The starting design is a nanobody (VHH) modelled against a PRC-barrel domain-containing protein from Nitrolancea hollandica Lb. Its structures and all outcomes below come from prediction, not from measurements of binding.

Target sequence: MTPPELLMMARIRAGMDVCDSEGVKIGTVEKIYTAADYGVPPPRFAPVVVEPYLRVDSDGKQLFIPFGAISDVTDDCVVLTVIRDRIGEQWWDQKPSFLKG

Starting nanobody: EVQLVESGGGLVQAGDSLRLSCTASGRILRIYDMAWFRQAPGKEREFVSVIYLAVGVPDYADSVRGRFSISADSAKNTVYLQMNSLKPEDTAVYYCAVRALVLLYDTGGPRREVHWGQGTQVTVSS

Co-folded model of the target and the binder:
């Protein structure tokens, strides 16, 4: 699990297509946010792992998608866990305030 | 299975305060964030505030920044919205929402889901 997931995530690059769970392109990866891109340290009292994010250009709008919403990375696409009709309810159009850039 | 119970809405006068609360229950392994949205009659649902529980950081829509404050009690899976200096424009049904990792009864394992509450009415008279 961890090694296969780590290898999958390591393949993500800016410029890759992003697809919904049915393989329909919804956008393109613009930027990958890691722990170095966070504007605040994680709270000391919470047992949390900093989750990477993608910034995705989707028809001129920016979406901020957590890596936990990625089900697969193929040669063609970063594949999301939801169909495109459910993307609007995910609140990905709200940039998390802790991300720099 | 996952349920969100909202409370604290009501009728108040402009300038008053209200405090909303929302508790998530069910087979929840982790809550990533909890948020408030609102919908006025004839308008689309709009974002109000979110708290990102992994980092403990809040965020707000510009229309409420400085007047509203979001907080959470992670041990109780509860989020609060303190609404100060209320205006008639704040009149809406307020919805709680959660992004969480949940266990479903199927054999697919944990799943990241978005769940919405039923809403609580806030009415601010001038």
């Amino acid at each position: 699990m961890t090694p296969p997931e780590l290898l999958m995530m390591a393949r993500i690059r800016a410029g890759m297509d992003v697809c919904d769970s049915e393989g329909v392109k919804i956008g393109t990866v613009e930027k990958i946010y890691t722990a170095a891109d966070y504007g605040v340290p994680p709270p000391r009292f919470a047992p949390v792992v900093v989750e990477p994010y993608l910034r995705v250009d989707s028809d001129g709008k920016q979406l901020f998608i957590p890596f936990g919403a990625i089900s697969d990375v193929t040669d063609d696409c970063v594949v999301l866990t939801v169909i495109r009709d459910r993307i609007g309810e995910q609140w990905w159009d709200q940039k998390p305030s802790f991300l720099k850039g | 299975e996952v349920q969100l119970v909202e409370s604290g809405g009501g009728l108040v006068q402009a300038g008053d305060s209200l405090r909303l609360s929302c508790t998530a229950s069910g087979r929840i392994l982790r809550i990533y964030d909890m948020a408030w949205f609102r919908q006025a009659p004839g308008k689309e649902r709009e974002f109000v505030s979110v708290i990102y529980l992994a980092v403990g950081v809040p965020d707000y829509a510009d229309s409420v920044r400085g007047r509203f404050s979001i907080s959470a009690d992670s041990a109780k899976n509860t989020v609060y919205l303190q609404m100060n200096s209320l205006k008639p424009e704040d009149t809406a049904v307020y919805y709680c929402a959660v992004r969480a990792l949940v266990l479903l009864y199927d054999t697919g394992g944990p799943r990241r889901e978005v769940h919405w509450g039923q809403g609580t009415q806030v009415t601010v008279s001038s």

Numbering runs sequentially along each chain rather than following an antibody scheme, and residues belong to the nanobody unless marked as the target's.

The nanobody gathers around target Trp91, a loop residue, using Ala35 in CDR1, Ala97, Arg99 and Val114 in CDR3, and framework Phe37 and Trp116. In CDR2, Tyr52, Val55 and Asp59 cover target Pro96, Ser97 and Phe98 between them. Arg112 in CDR3 forms a salt bridge with target Glu51. This is the working design until a variant improves on it.

With Tyr52Gln + Val98Gln, predicted affinity decreases sharply, and the model finds no reliable pose. Tyr52 lay against target Pro96 and Phe98, while Val98 in CDR3 only grazed target Trp91. Losing an aromatic ring against nonpolar partners is a plausible cost, but the two swaps cannot be separated.

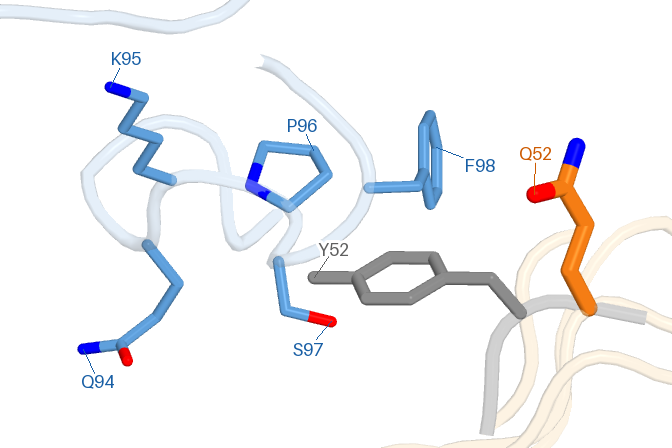
Tyr52Gln near target Pro96 and Phe98, with the old side chain gray, the new one orange and target residues blue. Each close-up shows one of several predicted models, with close polar atoms joined by dashes; some don't hold up in repeat predictions, and the text doesn't count them.

Gly56His leaves predicted affinity about the same. This CDR2 glycine brushed target Pro43, and histidine makes no consistent contact, so the position seems peripheral. The working design keeps glycine.

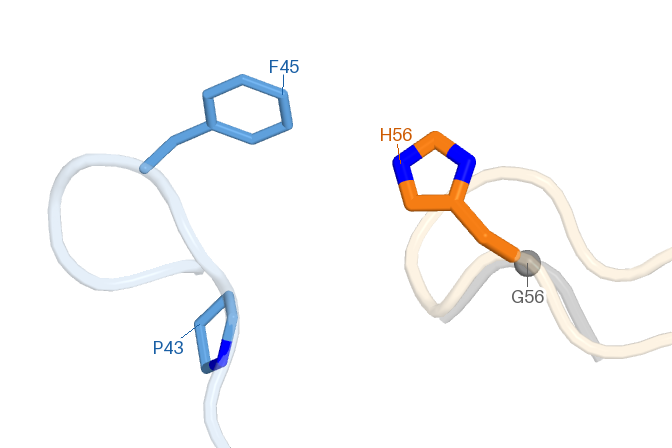
Gly56His with target Pro43 and Phe45.

Arg99Met brings a large decrease in predicted affinity, with no dependable pose. Arginine rested on target Trp91 and hydrogen-bonded to the backbone of target Gln90. Methionine is similarly long and flexible but lacks the charged, hydrogen-bonding tip, which suggests that nonpolar contact alone is insufficient here.

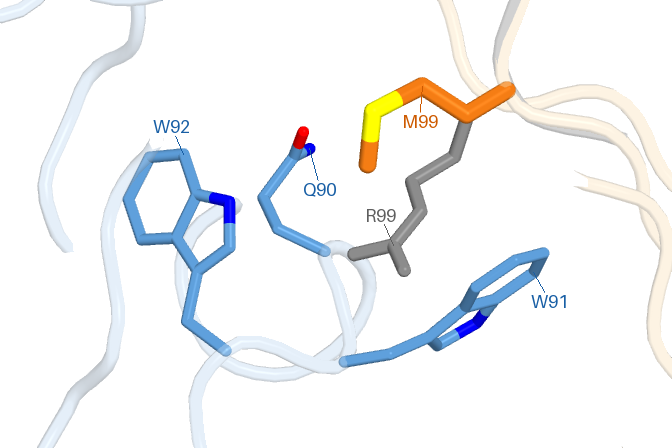
Arg99Met laid onto the earlier design's pose, with target Gln90, Trp91 and Trp92.

For Asp33Thr, predicted affinity decreases steeply and the placement becomes uncertain. Asp33 in CDR1 had only marginal contact with target Trp91, too little to explain the loss. It may help shape the nanobody's own loops.

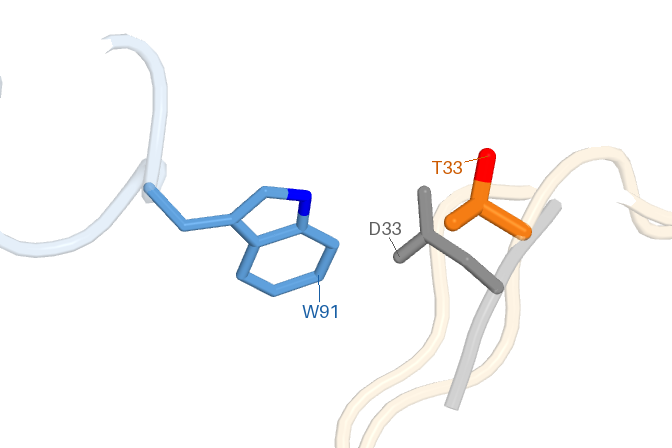
Asp33Thr beside target Trp91.

Ala35Leu + Ala54Met decreases predicted affinity greatly, leaving no credible complex. Ala35 sat against target Trp91, and Ala54 in CDR2 skimmed target Pro43 and Val48. Both swaps add bulk, so either could crowd the interface.

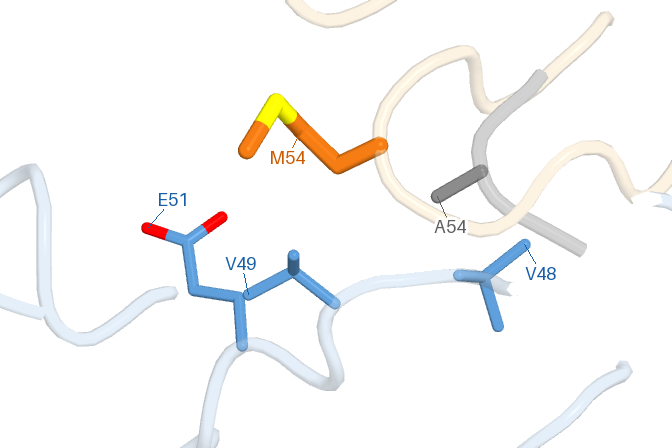
Ala54Met with target Val48, Val49 and Glu51.

With Arg99Asp + Val114Thr, there is a large decrease in predicted affinity and no settled pose. Both original residues contacted target Gln90 and Trp91. Aspartate shortens the side chain and reverses its charge, whereas threonine keeps valine's shape. Position 99 is thus the likelier culprit, though this variant alone cannot show it.

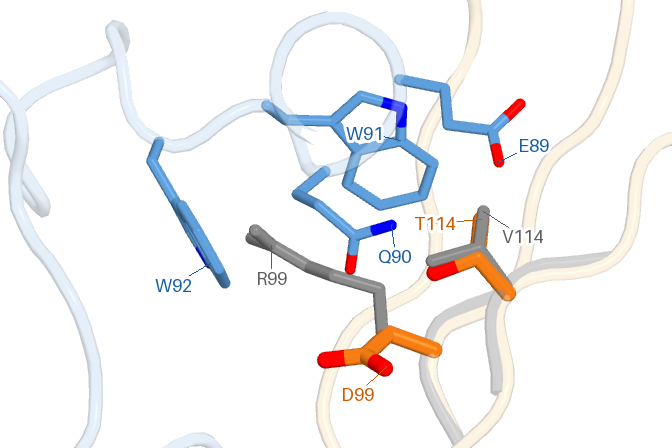
Arg99Asp + Val114Thr laid onto the earlier design's pose, near target Glu89, Gln90 and Trp91.

Arg112Lys increases predicted affinity. Lysine keeps the contact with target Gly68 but, in this model, gives up the salt bridge to target Glu51 and the contact with target Pro66. Elsewhere, Val57 reaches target Phe98 and Asp59 gains hydrogen bonds to the backbone and side chain of target Ser97, while Arg99 loses its bond to target Gln90. The smaller cation may let the nanobody settle differently, to the benefit of CDR2. Lys112 joins the working design.

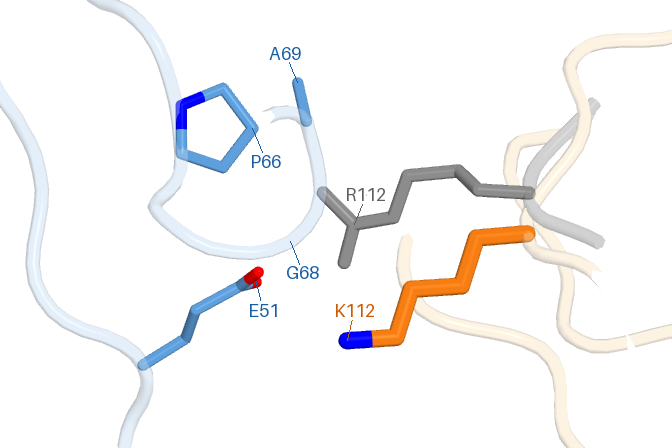
Arg112Lys with target Glu51, Pro66 and Gly68.

Val50Ile causes predicted affinity to decrease markedly, and no trustworthy pose emerges. In the working design, Val50 of CDR2 touches target Trp91. Isoleucine adds just one carbon, so the space around that ring appears tight.

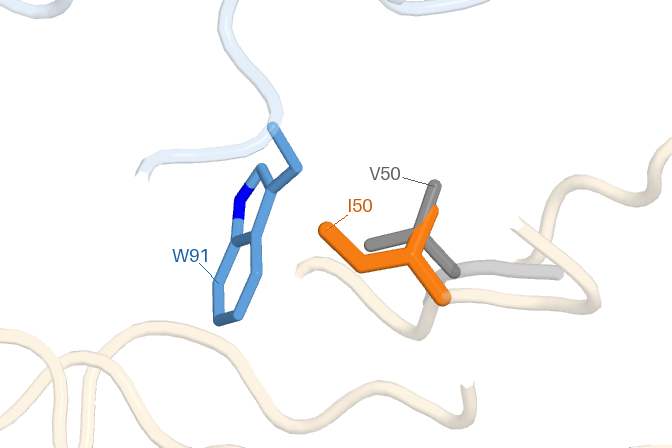
Val50Ile next to target Trp91.

With Arg30Val + Pro58Ala, predicted affinity increases. Valine at position 30 in CDR1 keeps arginine's contact with target Val48, a nonpolar partner that needs no charge. In CDR2, Ala58 loses proline's faint contact with target Ser97, and Ala54 now meets target Val50. Better-matched chemistry or a more relaxed CDR2 could be responsible, and both swaps are carried forward.

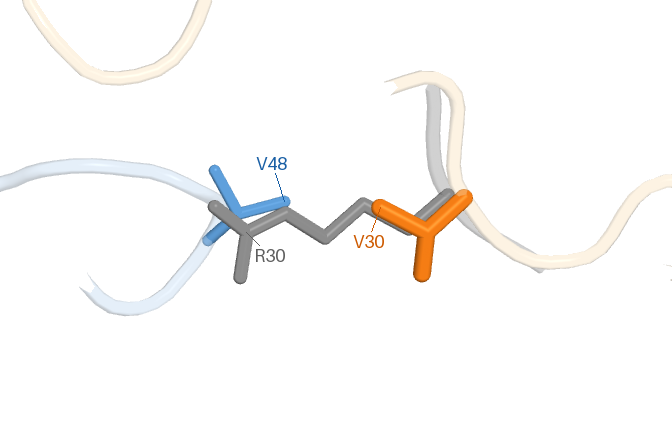
Arg30Val beside target Val48.

Asp33Glu + Arg99Lys decreases predicted affinity. In the working design, Asp33 lies against target Trp91, and Arg99 now forms a salt bridge with target Glu51 while touching target Pro66 and Trp91. Glu33 hydrogen-bonds to target Trp91. Lys99 stays on that ring and bonds to the backbone of target Gln90, but leaves target Glu51 and Pro66. Trp116 gains contact with target Trp91 as Val50 loses it. The new hydrogen bonds apparently do not repay these losses, though neither swap can be singled out.

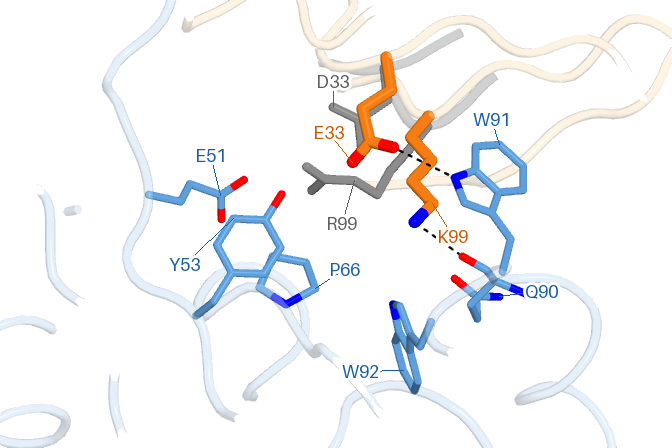
Asp33Glu + Arg99Lys with target Glu51, Pro66, Gln90 and Trp91.

After Tyr52Phe, predicted affinity is essentially unchanged. Phenylalanine covers target Pro96 and Phe98 as tyrosine did, and Val57 picks up a contact with target Val40. The hydroxyl therefore looks dispensable, but Tyr52 stays in the working design.

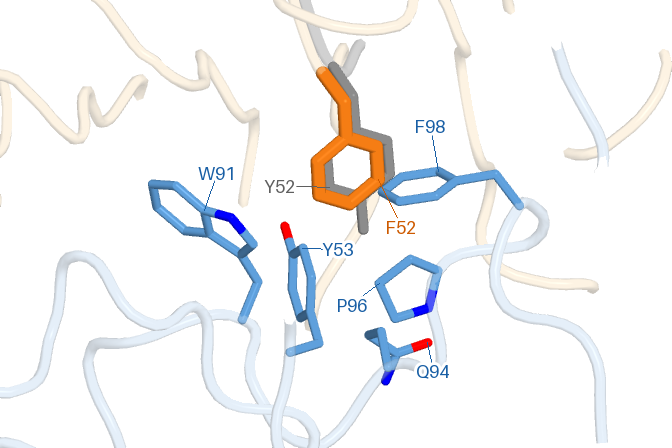
Tyr52Phe near target Pro96 and Phe98.

Tyr32Met + Ala97Glu produces a large decrease in predicted affinity, and the model cannot place the nanobody reliably. Tyr32 in CDR1 leaned on target Val48, and Ala97 on target Trp91. Forcing a larger, charged side chain against the tryptophan could be costly, although the lost tyrosine ring may also matter.

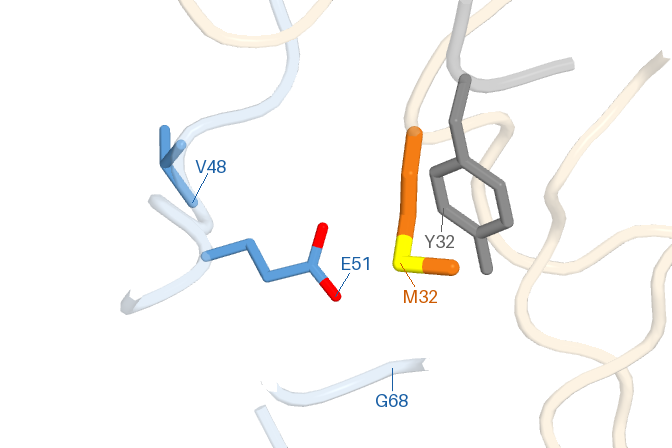
Tyr32Met with target Val48, Glu51 and Gly68.

With Arg99Trp, predicted affinity decreases heavily and no convincing pose remains. Arginine paired with target Glu51 while touching target Pro66 and Trp91. A rigid, neutral indole cannot form that salt bridge and may be too broad for the space.

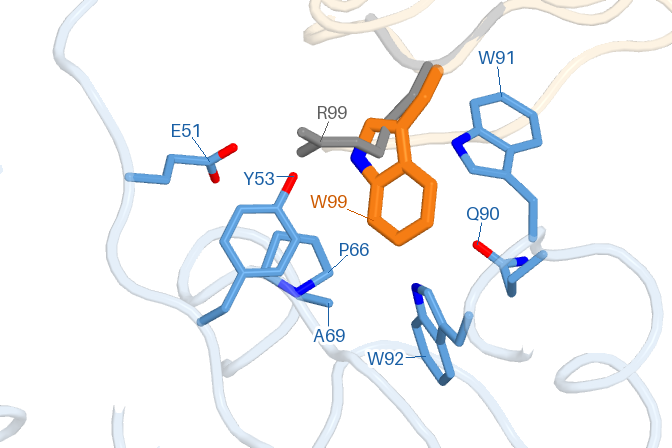
Arg99Trp laid onto the earlier design's pose, with target Glu51, Pro66 and Trp91.

Ala35Met + Val55Tyr also decreases predicted affinity by a wide margin, with no well-defined complex. Ala35 contacted target Trp91, and Val55 contacted target Val50 and Phe98. Both larger replacements of Ala35 have fared badly, which fits crowding, but each came with a second bulky swap.

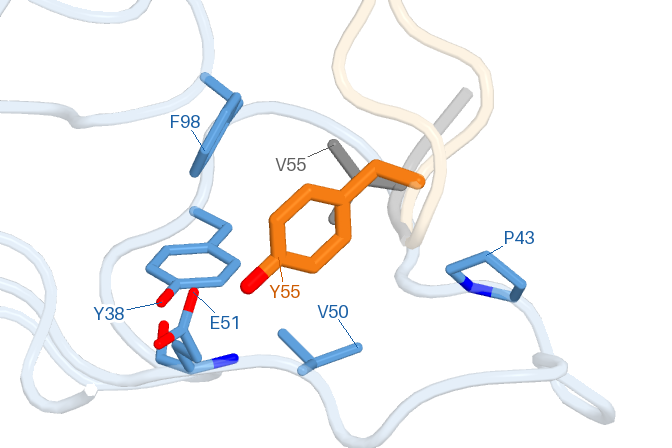
Val55Tyr laid onto the earlier design's pose, near target Val50 and Phe98.

For Asp33Asn + Arg99Phe, the decrease in predicted affinity is large and the pose unresolved. Both original residues bordered target Trp91, and both swaps remove a charge, including the one paired with target Glu51. Since each position has proved sensitive on its own, either could account for the result.

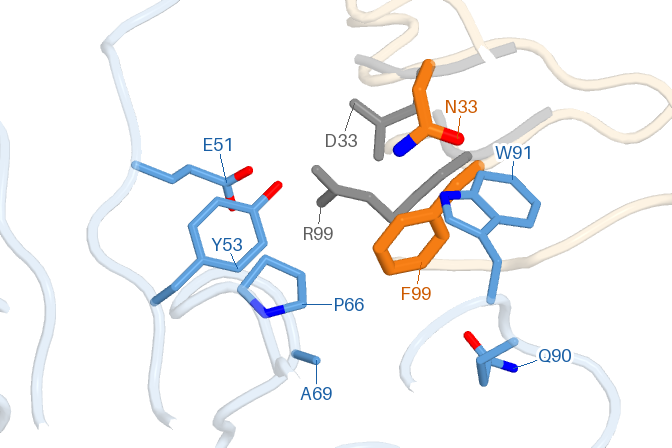
Asp33Asn + Arg99Phe laid onto the earlier design's pose, with target Glu51, Pro66 and Trp91.

Val114Thr increases predicted affinity. Valine made packing contacts with target Gln90 and Trp91. Threonine preserves the contact with the ring and adds a hydrogen bond to the glutamine, so it seems well matched to a spot with one polar and one aromatic neighbor. This also points to Arg99Asp as the problem in the earlier pairing, although the background has since changed. Thr114 enters the working design.

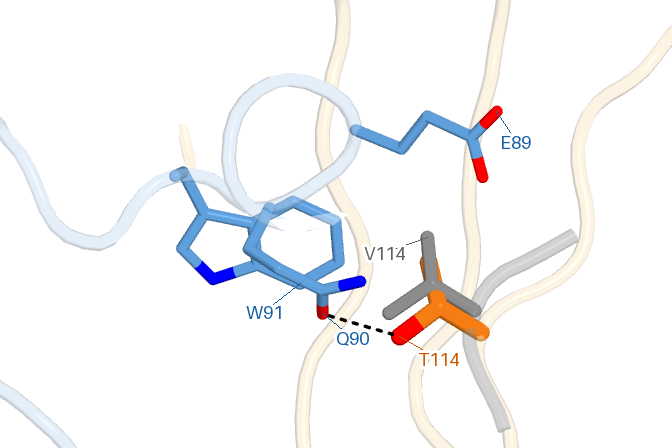
Val114Thr with target Glu89, Gln90 and Trp91.

With Tyr32Phe + Arg99Tyr, predicted affinity decreases sharply. Phe32 no longer holds tyrosine's contact with target Val48, and Ala54 loses target Val50. Tyr99 still touches target Pro66 and Trp91, but offers target Glu51 a neutral hydrogen bond in place of a salt bridge. The missing charge fits the other results at position 99, though Tyr32Phe may share the cost.

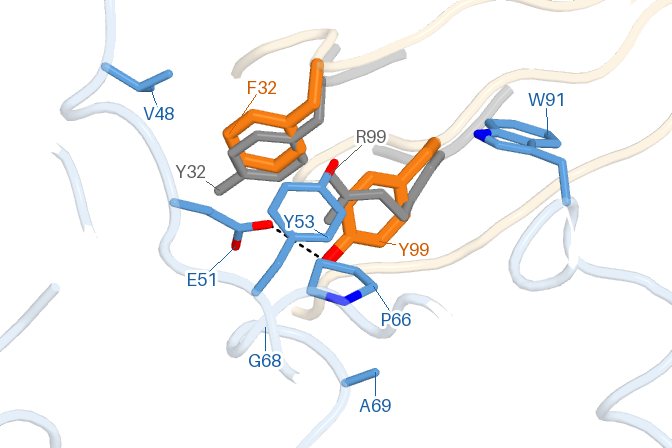
Tyr32Phe + Arg99Tyr with target Val48, Glu51, Pro66 and Trp91.

The best design overall carries Arg30Val + Pro58Ala + Arg112Lys + Val114Thr. Its predicted affinity is far higher than that of the start, and its interface is modelled with confidence. In this model, both Arg99 and Lys112 form salt bridges with target Glu51, and Trp116 hydrogen-bonds to the backbone of target Glu89.

Final nanobody: EVQLVESGGGLVQAGDSLRLSCTASGRILVIYDMAWFRQAPGKEREFVSVIYLAVGVADYADSVRGRFSISADSAKNTVYLQMNSLKPEDTAVYYCAVRALVLLYDTGGPRKETHWGQGTQVTVSS

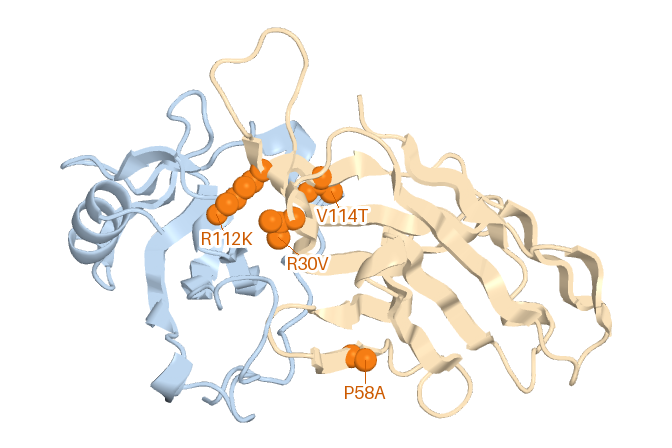
The whole final complex, with the target pale blue, the nanobody pale orange and side chains that differ from the start as orange spheres.

The predictions favor a close fit around target Trp91, built from small side chains at positions 35, 50 and 97, with Asp33 and Phe37 alongside. They favor arginine at 99 and lysine at 112 near target Glu51, and threonine at 114, where it can reach both target Gln90 and Trp91. On the CDR2 side, they favor tyrosine or phenylalanine at 52 over target Pro96 and Phe98, compact nonpolar residues at 54, 55 and 57, and Asp59 bonding to target Ser97. Val30 and Tyr32 cover target Val48, although the benefit of Val30 is not separated from that of Ala58.

The changes to avoid, on these predictions, are replacing Arg99 or Asp33 and adding bulk or charge to the small residues around target Trp91, where even one extra carbon at position 50 is costly.